The starting design is a nanobody of 122 residues, set against a Bacillota protein containing a ribosomal protein eL8/eL30/eS12/Gadd45 domain.

The target sequence, which may be only one domain of that protein, is: MRCTSGWRGRWRRMDKELSLLGLCRKAGKLQWGFDMCRESARAKKAALLVAAADVSEKTYKNLRYEADRAGIRAVRLSADMAELGRACGIRAGVASVEDPGFAKAILKERGDRDPGEKEE

The starting binder is: QVQLQESGGGLVQAGDSLRLSCTTSGSDFGFYRIGWFRQAPGEEREFGASIGRKGRTNYADSVKGRFTISRDNAKNTVYLQMNSLKAEDTAVYYCAARLFWARNPEGGFAYWGQGTQVTVSS

Here is the predicted structure of the unmutated complex.
């Protein structure tokens, strides 16, 4: 068994991601399932699309396509579908975060830099 | 969710200056890069200028040196100062917003105002 700081950091990141998604759902700002995510993006409600770690590459590619067309971003979570289901009470591998505040917080927990700062 | 309201359009003479304003509401102003686009009759909507949440600007070649975009975070407002206006600047001017974390794909500016008419007569 390996005991590294990377393990601890990854686990903490996953826990914070799930916490934020759970709060997002309780606020009524989460949609889930691919069709609902597509509708959310096309209606300009989505601020971020997320996929569980274990969704197929095909599903993730299709989600990214919808995010790109809508002018937002898609990311793959550290958590798998089972973990997402336990934390958020959803039965889906993908979700739409319909609030920019939650979206920003989730991206920050992933360690993503502000990508807009390097644009143009 | 974010709402954009343009103001400041009107009729001016060639060589005049005009300042457009774009006020945001309904979302945190700091989430967005704000841009100005324009559309002349019978033409495609054209990028003019944009400004990021930290003030980084970008300009189309057609307006560089004549237009200045600026941002007042206290007023949730972005300005477009248009100097040395020409007849070819006649267009509807649109304010638009994108989330700062969006990658810059086509459709990156997802939120749009209703537009304000600028008419430059000879």
């Amino acid at each position: 068994m390996r005991c590294t700081s990377g393990w601890r950091g990854r686990w903490r990141r996953m826990d914070k991601e799930l916490s934020l998604l759970g709060l997002c759902r309780k606020a009524g700002k989460l949609q889930w399932g691919f069709d609902m995510c597509r509708e959310s993006a096309r209606a300009k409600k989505a601020a971020l699309l997320v996929a569980a770690a274990d969704v197929s590459e095909k599903t993730y590619k299709n989600l990214r396509y919808e995010a790109d067309r809508a002018g937002i971003r898609a990311v793959r979570l550290s958590a798998d579908m089972a973990e997402l289901g336990r934390a958020c009470g959803i039965r889906a591998g993908v979700a739409s975060v319909e609030d920019p505040g939650f979206a920003k917080a989730i991206l920050k927990e992933r360690g993503d830099r502000d990508p807009g700062e390097k644009e143009e | 969710q974010v709402q954009l309201q343009e103001s400041g359009g009107g009729l001016v003479q060639a060589g005049d200056s005009l300042r457009l304003s774009c006020t945001t509401s309904g979302s945190d102003f700091g989430f967005y890069r704000i841009g100005w686009f324009r559309q002349a009759p019978g033409e495609e909507r054209e990028f003019g200028a944009s400004i990021g949440r930290k003030g980084r600007t970008n300009y189309a070649d057609s307006v560089k040196g004549r237009f200045t975009i600026s941002r007042d975070n206290a007023k949730n407002t972005v300005y477009l100062q248009m100097n040395s206006l020409k007849a070819e600047d006649t267009a509807v001017y649109y304010c638009a917003a994108r989330l700062f974390w969006a990658r810059n794909p086509e459709g990156g500016f997802a939120y749009w105002g209703q537009g304000t008419q600028v008419t430059v007569s000879s």

Residues are numbered sequentially along each chain, not by an antibody scheme. Every structure and every change in binding here comes from computation rather than measurement.

The binder sits on the target mainly through CDR3. Its W101 hydrogen-bonds to the backbone of target A47 and lies against target P100, A103, K104, L107 and P115. Binder F100 rests on target K104 and D114, with a main-chain hydrogen bond to target G116. Binder L99, A102, P105 and A110 meet target A47, I72, D68 and K44, respectively. From CDR1, F31 covers target P100, G101 and K104. The target's acidic tail forms salt bridges with binder R33 in CDR1 and with R53 and K54 in CDR2. Each mutant is made from the best design so far, the incumbent, and compared with it.

What does R103Y, in CDR3, do to binding? It is predicted to impair binding, and the starting design stays. The arginine only grazes target I72, yet with tyrosine the binder cannot be placed reliably on the target. So light a contact does not explain the loss, though a flexible, positive side chain may suit this partly acidic surface better than a rigid ring.

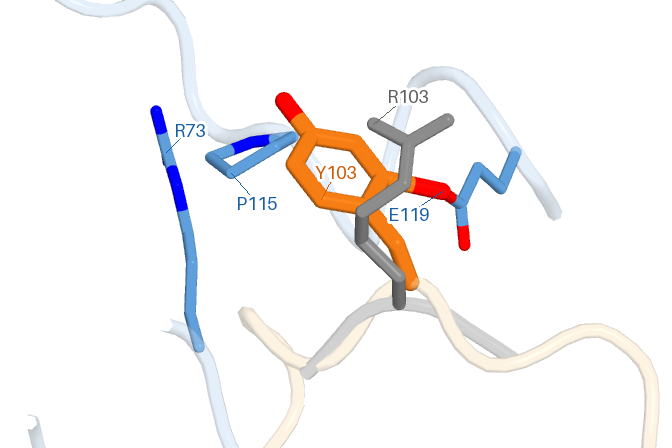
R103Y near target R73, P115 and E119, with the old side chain in gray, the new one in orange and target residues in blue. In every panel, a dashed line is a polar contact in that particular model; the text goes by what most predictions agree on, which may be fewer bonds.

Does the CDR3 mutant L99Y represent an improvement in binding? Yes, a large predicted improvement, and it becomes the incumbent. Leucine touches target A47, whereas tyrosine keeps that contact and also reaches target I72 and P100. Further along the binder, the backbone of A110 gains a hydrogen bond to target K44, and Y111 gains one to that lysine's backbone. The larger ring probably fills a nonpolar patch more completely and helps seat the rest of the loop.

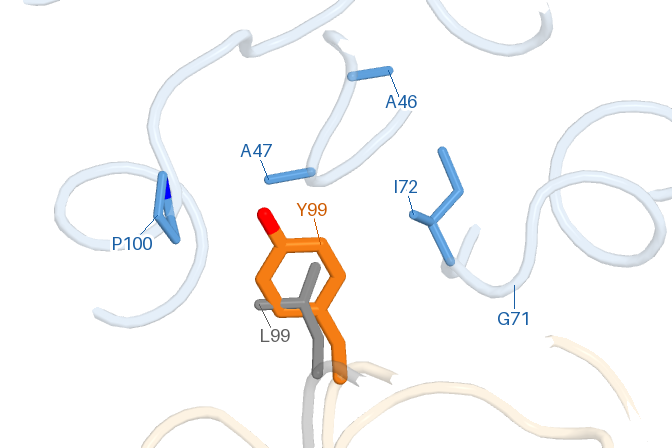
L99Y among target A46, A47, G71, I72 and P100.

Which binds more strongly, the CDR3 mutant P105S or the incumbent? Neither, as they look equivalent in the prediction, and proline stays. In the incumbent it lies against target E119, while serine just brushes target E120. The salt bridge from binder R33 to target E120 also disappears, which suggests that these contacts with the tip of the tail contribute little.

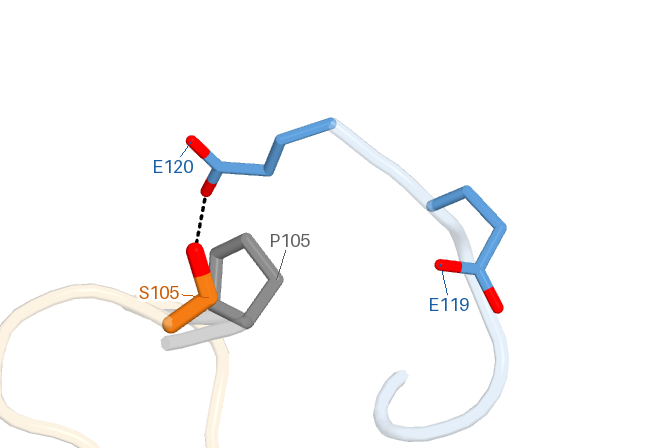
P105S beside target E119 and E120.

Is A110E, late in CDR3, an improvement or a regression? It is a large computed regression and is dropped. The alanine hydrogen-bonds through its backbone to target K44, while the glutamate mutant has no dependable bound arrangement. An acid near a lysine might look attractive, but the longer, charged side chain may be hard to accommodate where the main chain comes so close.

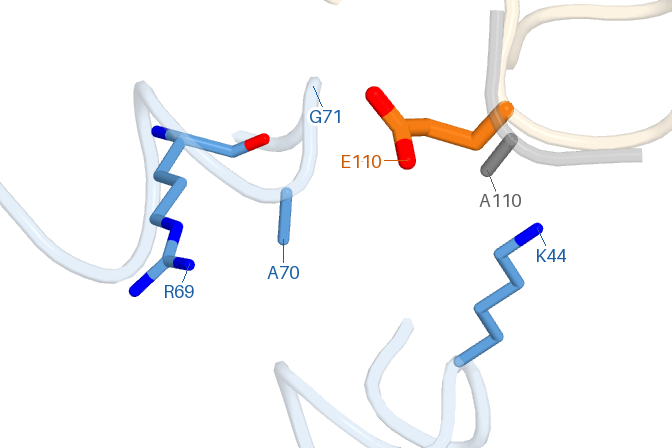
A110E with target K44, R69, A70 and G71.

Does A110P give tighter, looser or the same binding? Tighter, by prediction, and the edit joins L99Y in the incumbent. Proline keeps the backbone hydrogen bond to target K44, presumably through its carbonyl, since it has no amide hydrogen to donate. The unchanged contact cannot explain the gain. A plausible reason is that the compact, uncharged ring holds the loop in a shape suited to binding.

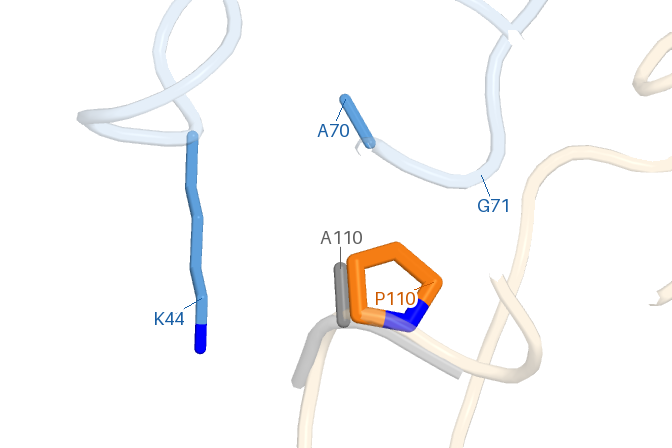
A110P next to target K44, A70 and G71.

Is P105S deleterious on this new incumbent? No, it is computed to be neutral, and it is not adopted. Here neither proline nor serine keeps a lasting contact with the target, so the edit appears to have little to disturb.

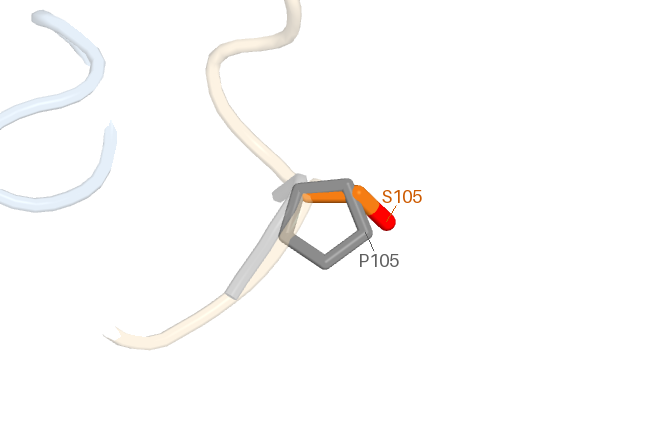
P105S, with no target residue close enough to be drawn.

What effect does G108P, also in CDR3, have on binding? It enhances predicted binding and is carried forward with L99Y and A110P. Glycine hardly reaches target G71, while proline settles against it. That target loop residue has no side chain, so a small ring can approach its backbone closely. Replacing flexible glycine may also lower the cost of ordering CDR3, and this mutant cannot separate the two effects.

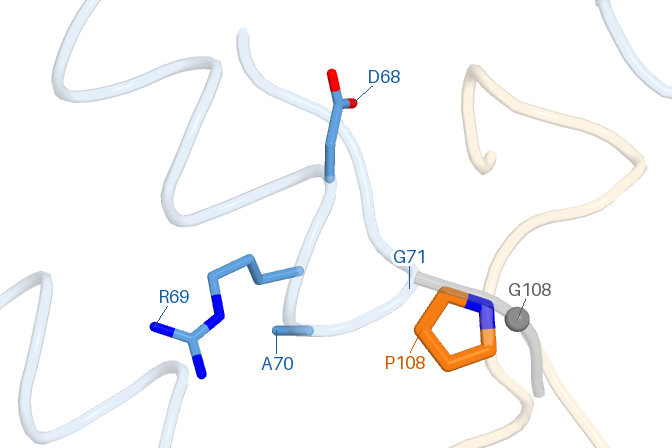
G108P alongside target D68, R69, A70 and G71.

Does S27I, in CDR1, improve on the incumbent? No, it is a predicted regression, and serine remains. Serine makes glancing contact with target P100, and isoleucine finds no stable partner there. The added nonpolar bulk therefore brings no packing. The small contact change hardly accounts for the result, though a branched side chain might disturb the shape of CDR1.

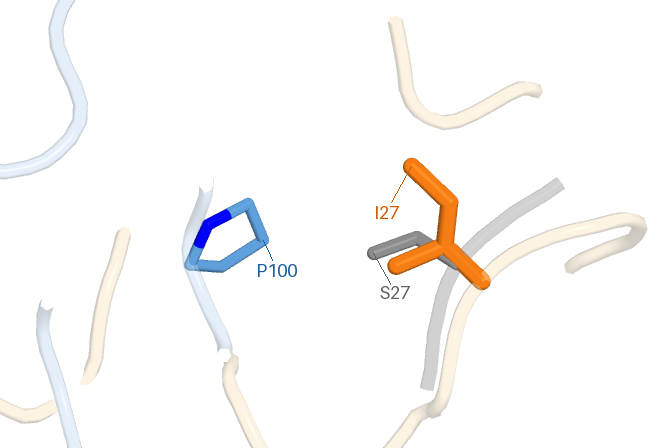
S27I near target P100.

How does the CDR3 mutant F100V rank against the incumbent? The two look equivalent in modelled binding, so phenylalanine stays. Its ring lies along target K104, whereas valine leans on target D114. Binder R56 also picks up contact with target E120, and binder W101 with target R73. An aromatic ring seems dispensable here, perhaps because a smaller nonpolar residue and these shifts make up for it.

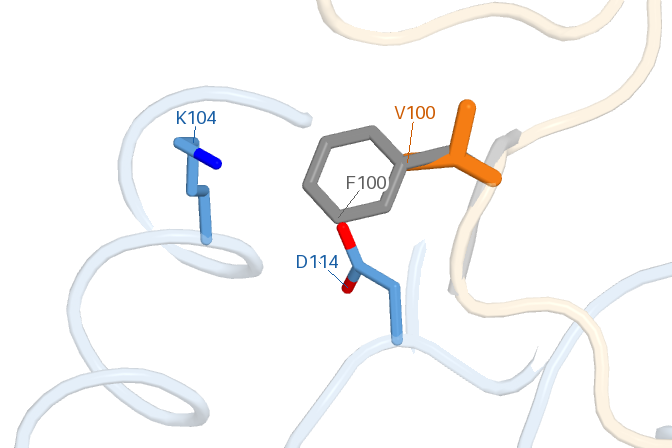
F100V with target K104 and D114.

Is F31G, in CDR1, a step forward or back for binding? It is a large step back in the prediction and is discarded. Phenylalanine covers target P100, G101 and K104 at the start of a helix, and glycine holds on to none of them. Losing that broad nonpolar surface is the likely cause, possibly compounded by a looser loop.

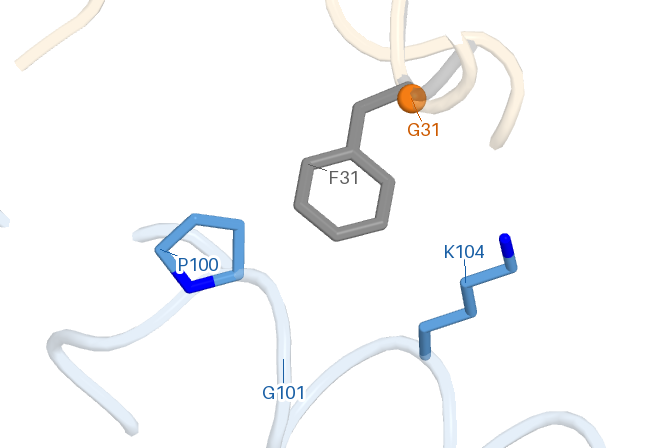
F31G beside target P100, G101 and K104.

What is the verdict on R33Y in CDR1: tighter, looser or the same? Binding is expected to be looser, and arginine is retained. In this incumbent the arginine has no persistent target contact, while tyrosine rests on target E120. The contacts do not explain the loss, but they show that touching more of the target need not help.

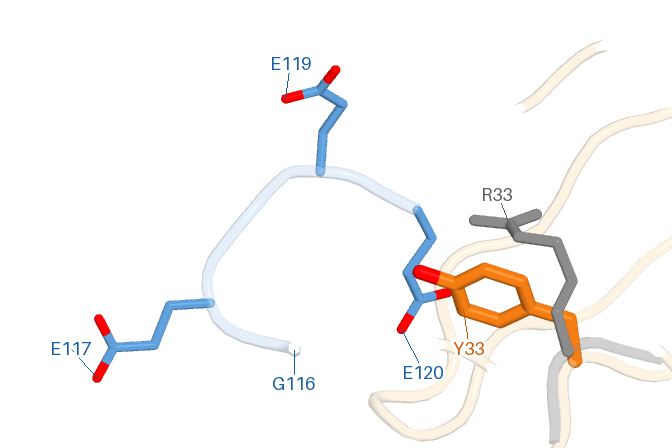
R33Y near target G116, E117, E119 and E120.

Does R56Q, in CDR2, harm binding? No, it is predicted to be neutral, and the incumbent stands. Arginine lies against target E119, while glutamine only skims target E117. Giving up a positive charge beside these acids has no evident cost, perhaps because the tail is mobile and well exposed to water.

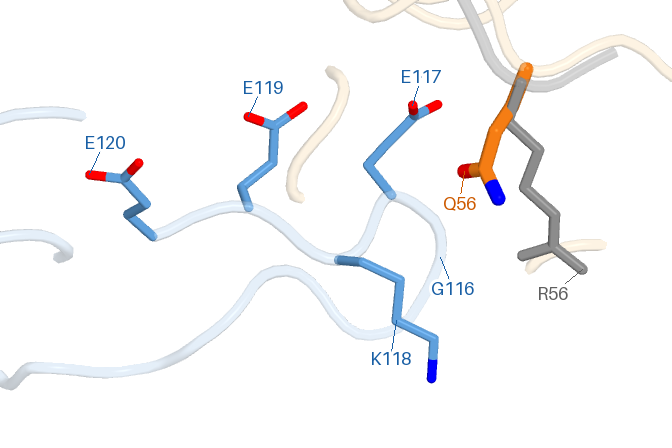
R56Q alongside the target stretch from G116 to E120.

What does Y99T do to the binder's hold on the target? It severely impairs predicted binding, so tyrosine stays. The ring spans target A47, I72 and P100, and with threonine no trustworthy placement of the binder emerges. Threonine has a hydroxyl too, but is probably much too short to bridge this patch.

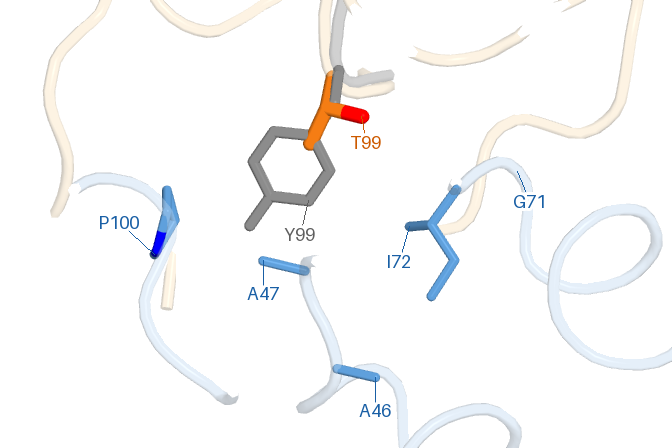
Y99T among target A46, A47, G71, I72 and P100.

Does Y99E represent an improvement? No, it is a large computed regression and is set aside. Again the binder's position is too uncertain to assign new contacts. Glutamate would bring a charge to the nonpolar surface of target A47, I72 and P100, where shedding its water is likely to be costly.

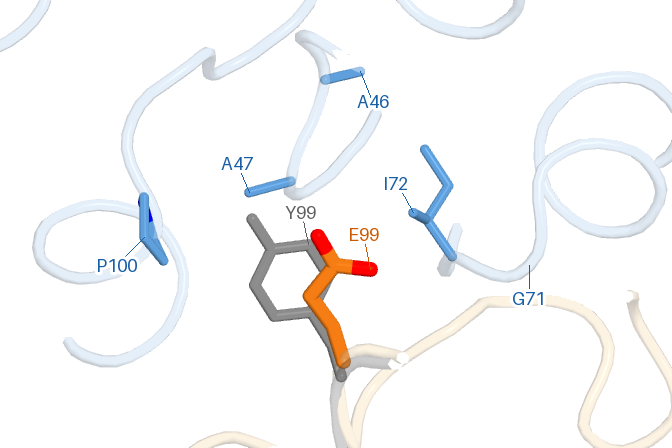
Y99E laid onto the earlier design's pose, with target A46, A47, G71, I72 and P100.

Which holds the target more strongly, F100D or the incumbent? The incumbent does, by a wide predicted margin, and it is kept. Aspartate gives up the contact with target K104 and scarcely reaches target P115. Binder Y111 gains packing against target K44, evidently without making up the difference. Since valine is tolerated, loss of the ring alone is an unlikely explanation. More probably the site needs nonpolar character, or disfavors a negative charge near target D114.

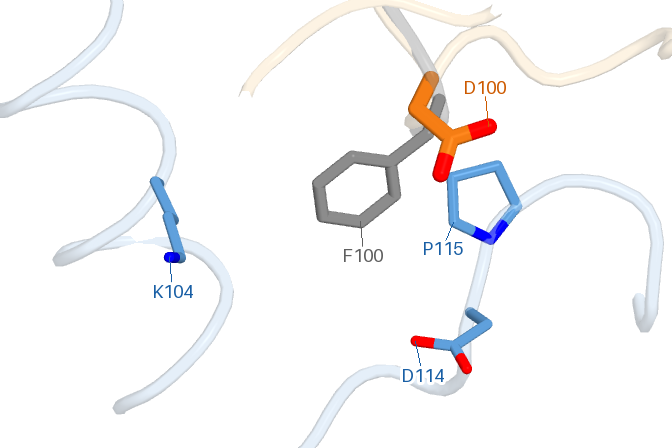
F100D with target K104, D114 and P115.

Is Y99H an improvement or a regression? It is a large predicted regression, and tyrosine is again retained. The contacts with target A47, I72 and P100 give way to a complex with no reliable arrangement. Histidine is aromatic but smaller and more polar. Taken with leucine, threonine and glutamate, it suggests that this site rewards both reach and a broad nonpolar face.

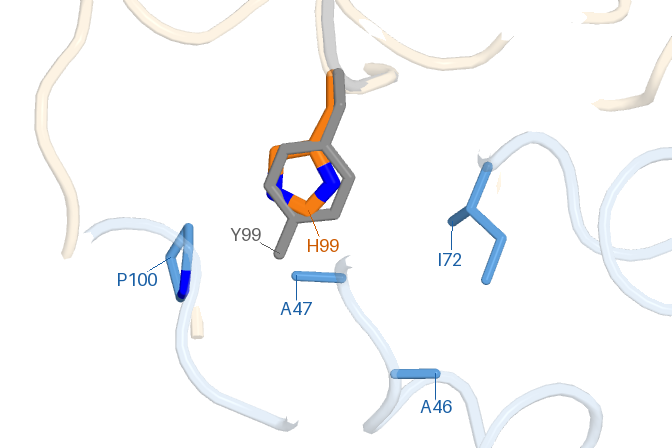
Y99H laid onto the earlier design's pose, with target A46, A47, I72 and P100.

Does Y111P, at the end of CDR3, make binding tighter, looser or no different? Far looser, as modelled, and the edit is dropped. Tyrosine hydrogen-bonds to the backbone of target K44, while proline makes no sustained contact. Binder P108 also leaves target G71, and binder P110 loses its hydrogen bond to target K44, although binder W101 gains packing on target A47. The spread of these changes suggests that proline reshapes this end of the loop as well as removing a bond.

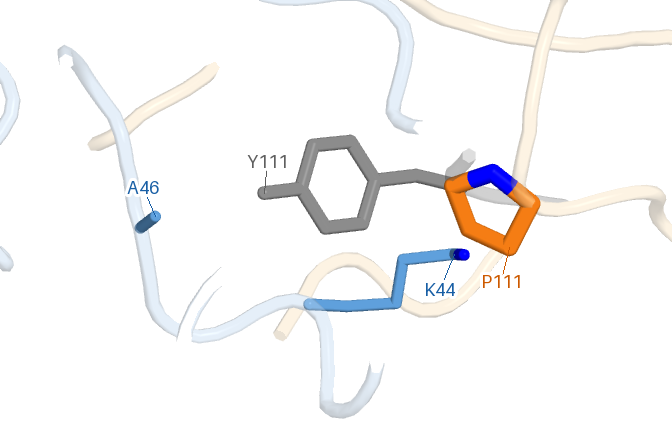
Y111P next to target K44 and A46.

Is F31Y deleterious to binding? No, its predicted effect is neutral, and phenylalanine stays. Tyrosine still lies on target P100 and K104, though no longer on target G101. Set beside the glycine mutant, this suggests that the ring does the work and the hydroxyl adds no net benefit.

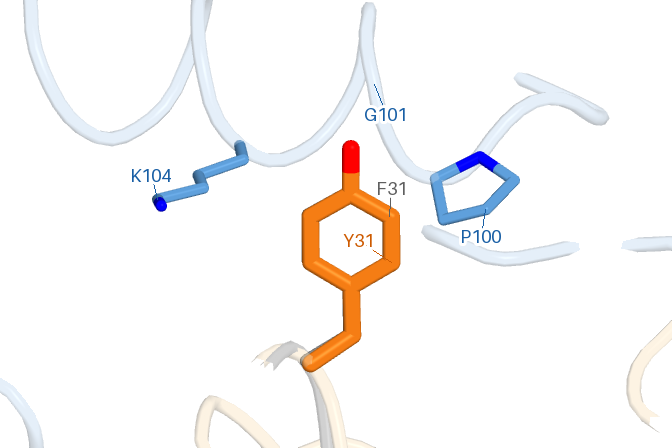
F31Y beside target P100, G101 and K104.

The best design overall carries L99Y, G108P and A110P. It is predicted to bind far better than the start, and its interface is modelled with confidence.

Its sequence is: QVQLQESGGGLVQAGDSLRLSCTTSGSDFGFYRIGWFRQAPGEEREFGASIGRKGRTNYADSVKGRFTISRDNAKNTVYLQMNSLKAEDTAVYYCAARYFWARNPEGPFPYWGQGTQVTVSS

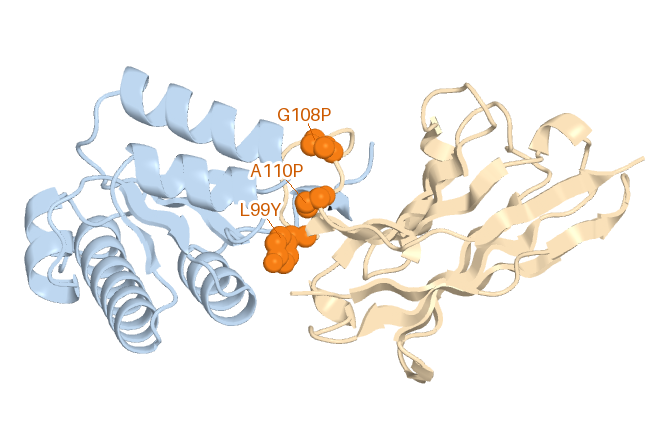
The whole final complex, with the target in pale blue, the binder in pale orange and the side chains that differ from the start as orange spheres.

Against this target, the predictions favor large aromatic side chains around target A47, I72, P100 and K104. Binder position 99 does best with tyrosine, well ahead of leucine, threonine, glutamate or histidine. Binder position 31 takes phenylalanine or tyrosine, and position 100 takes phenylalanine or the smaller, still nonpolar valine. Binder W101 lies against the target helix and hydrogen-bonds to the backbone of target A47, while binder A102 rests on target I72, though no edit tests either.

The predictions also favor proline at binder positions 108 and 110, facing target G71 and K44, followed by Y111 to bond with that lysine's backbone. Arginine is preferred to tyrosine at binder position 103, where in the final design it forms a salt bridge with target D68 despite the like charge of nearby target R64. Binder positions 56 and 105 tolerate the polar replacements tried, so their contacts with the acidic tail appear secondary.

What the predictions disfavor in the binder is an acidic side chain at 99, 100 or 110, glycine in place of the ring at 31, proline at 111 and, less severely, isoleucine at 27 or tyrosine at 33.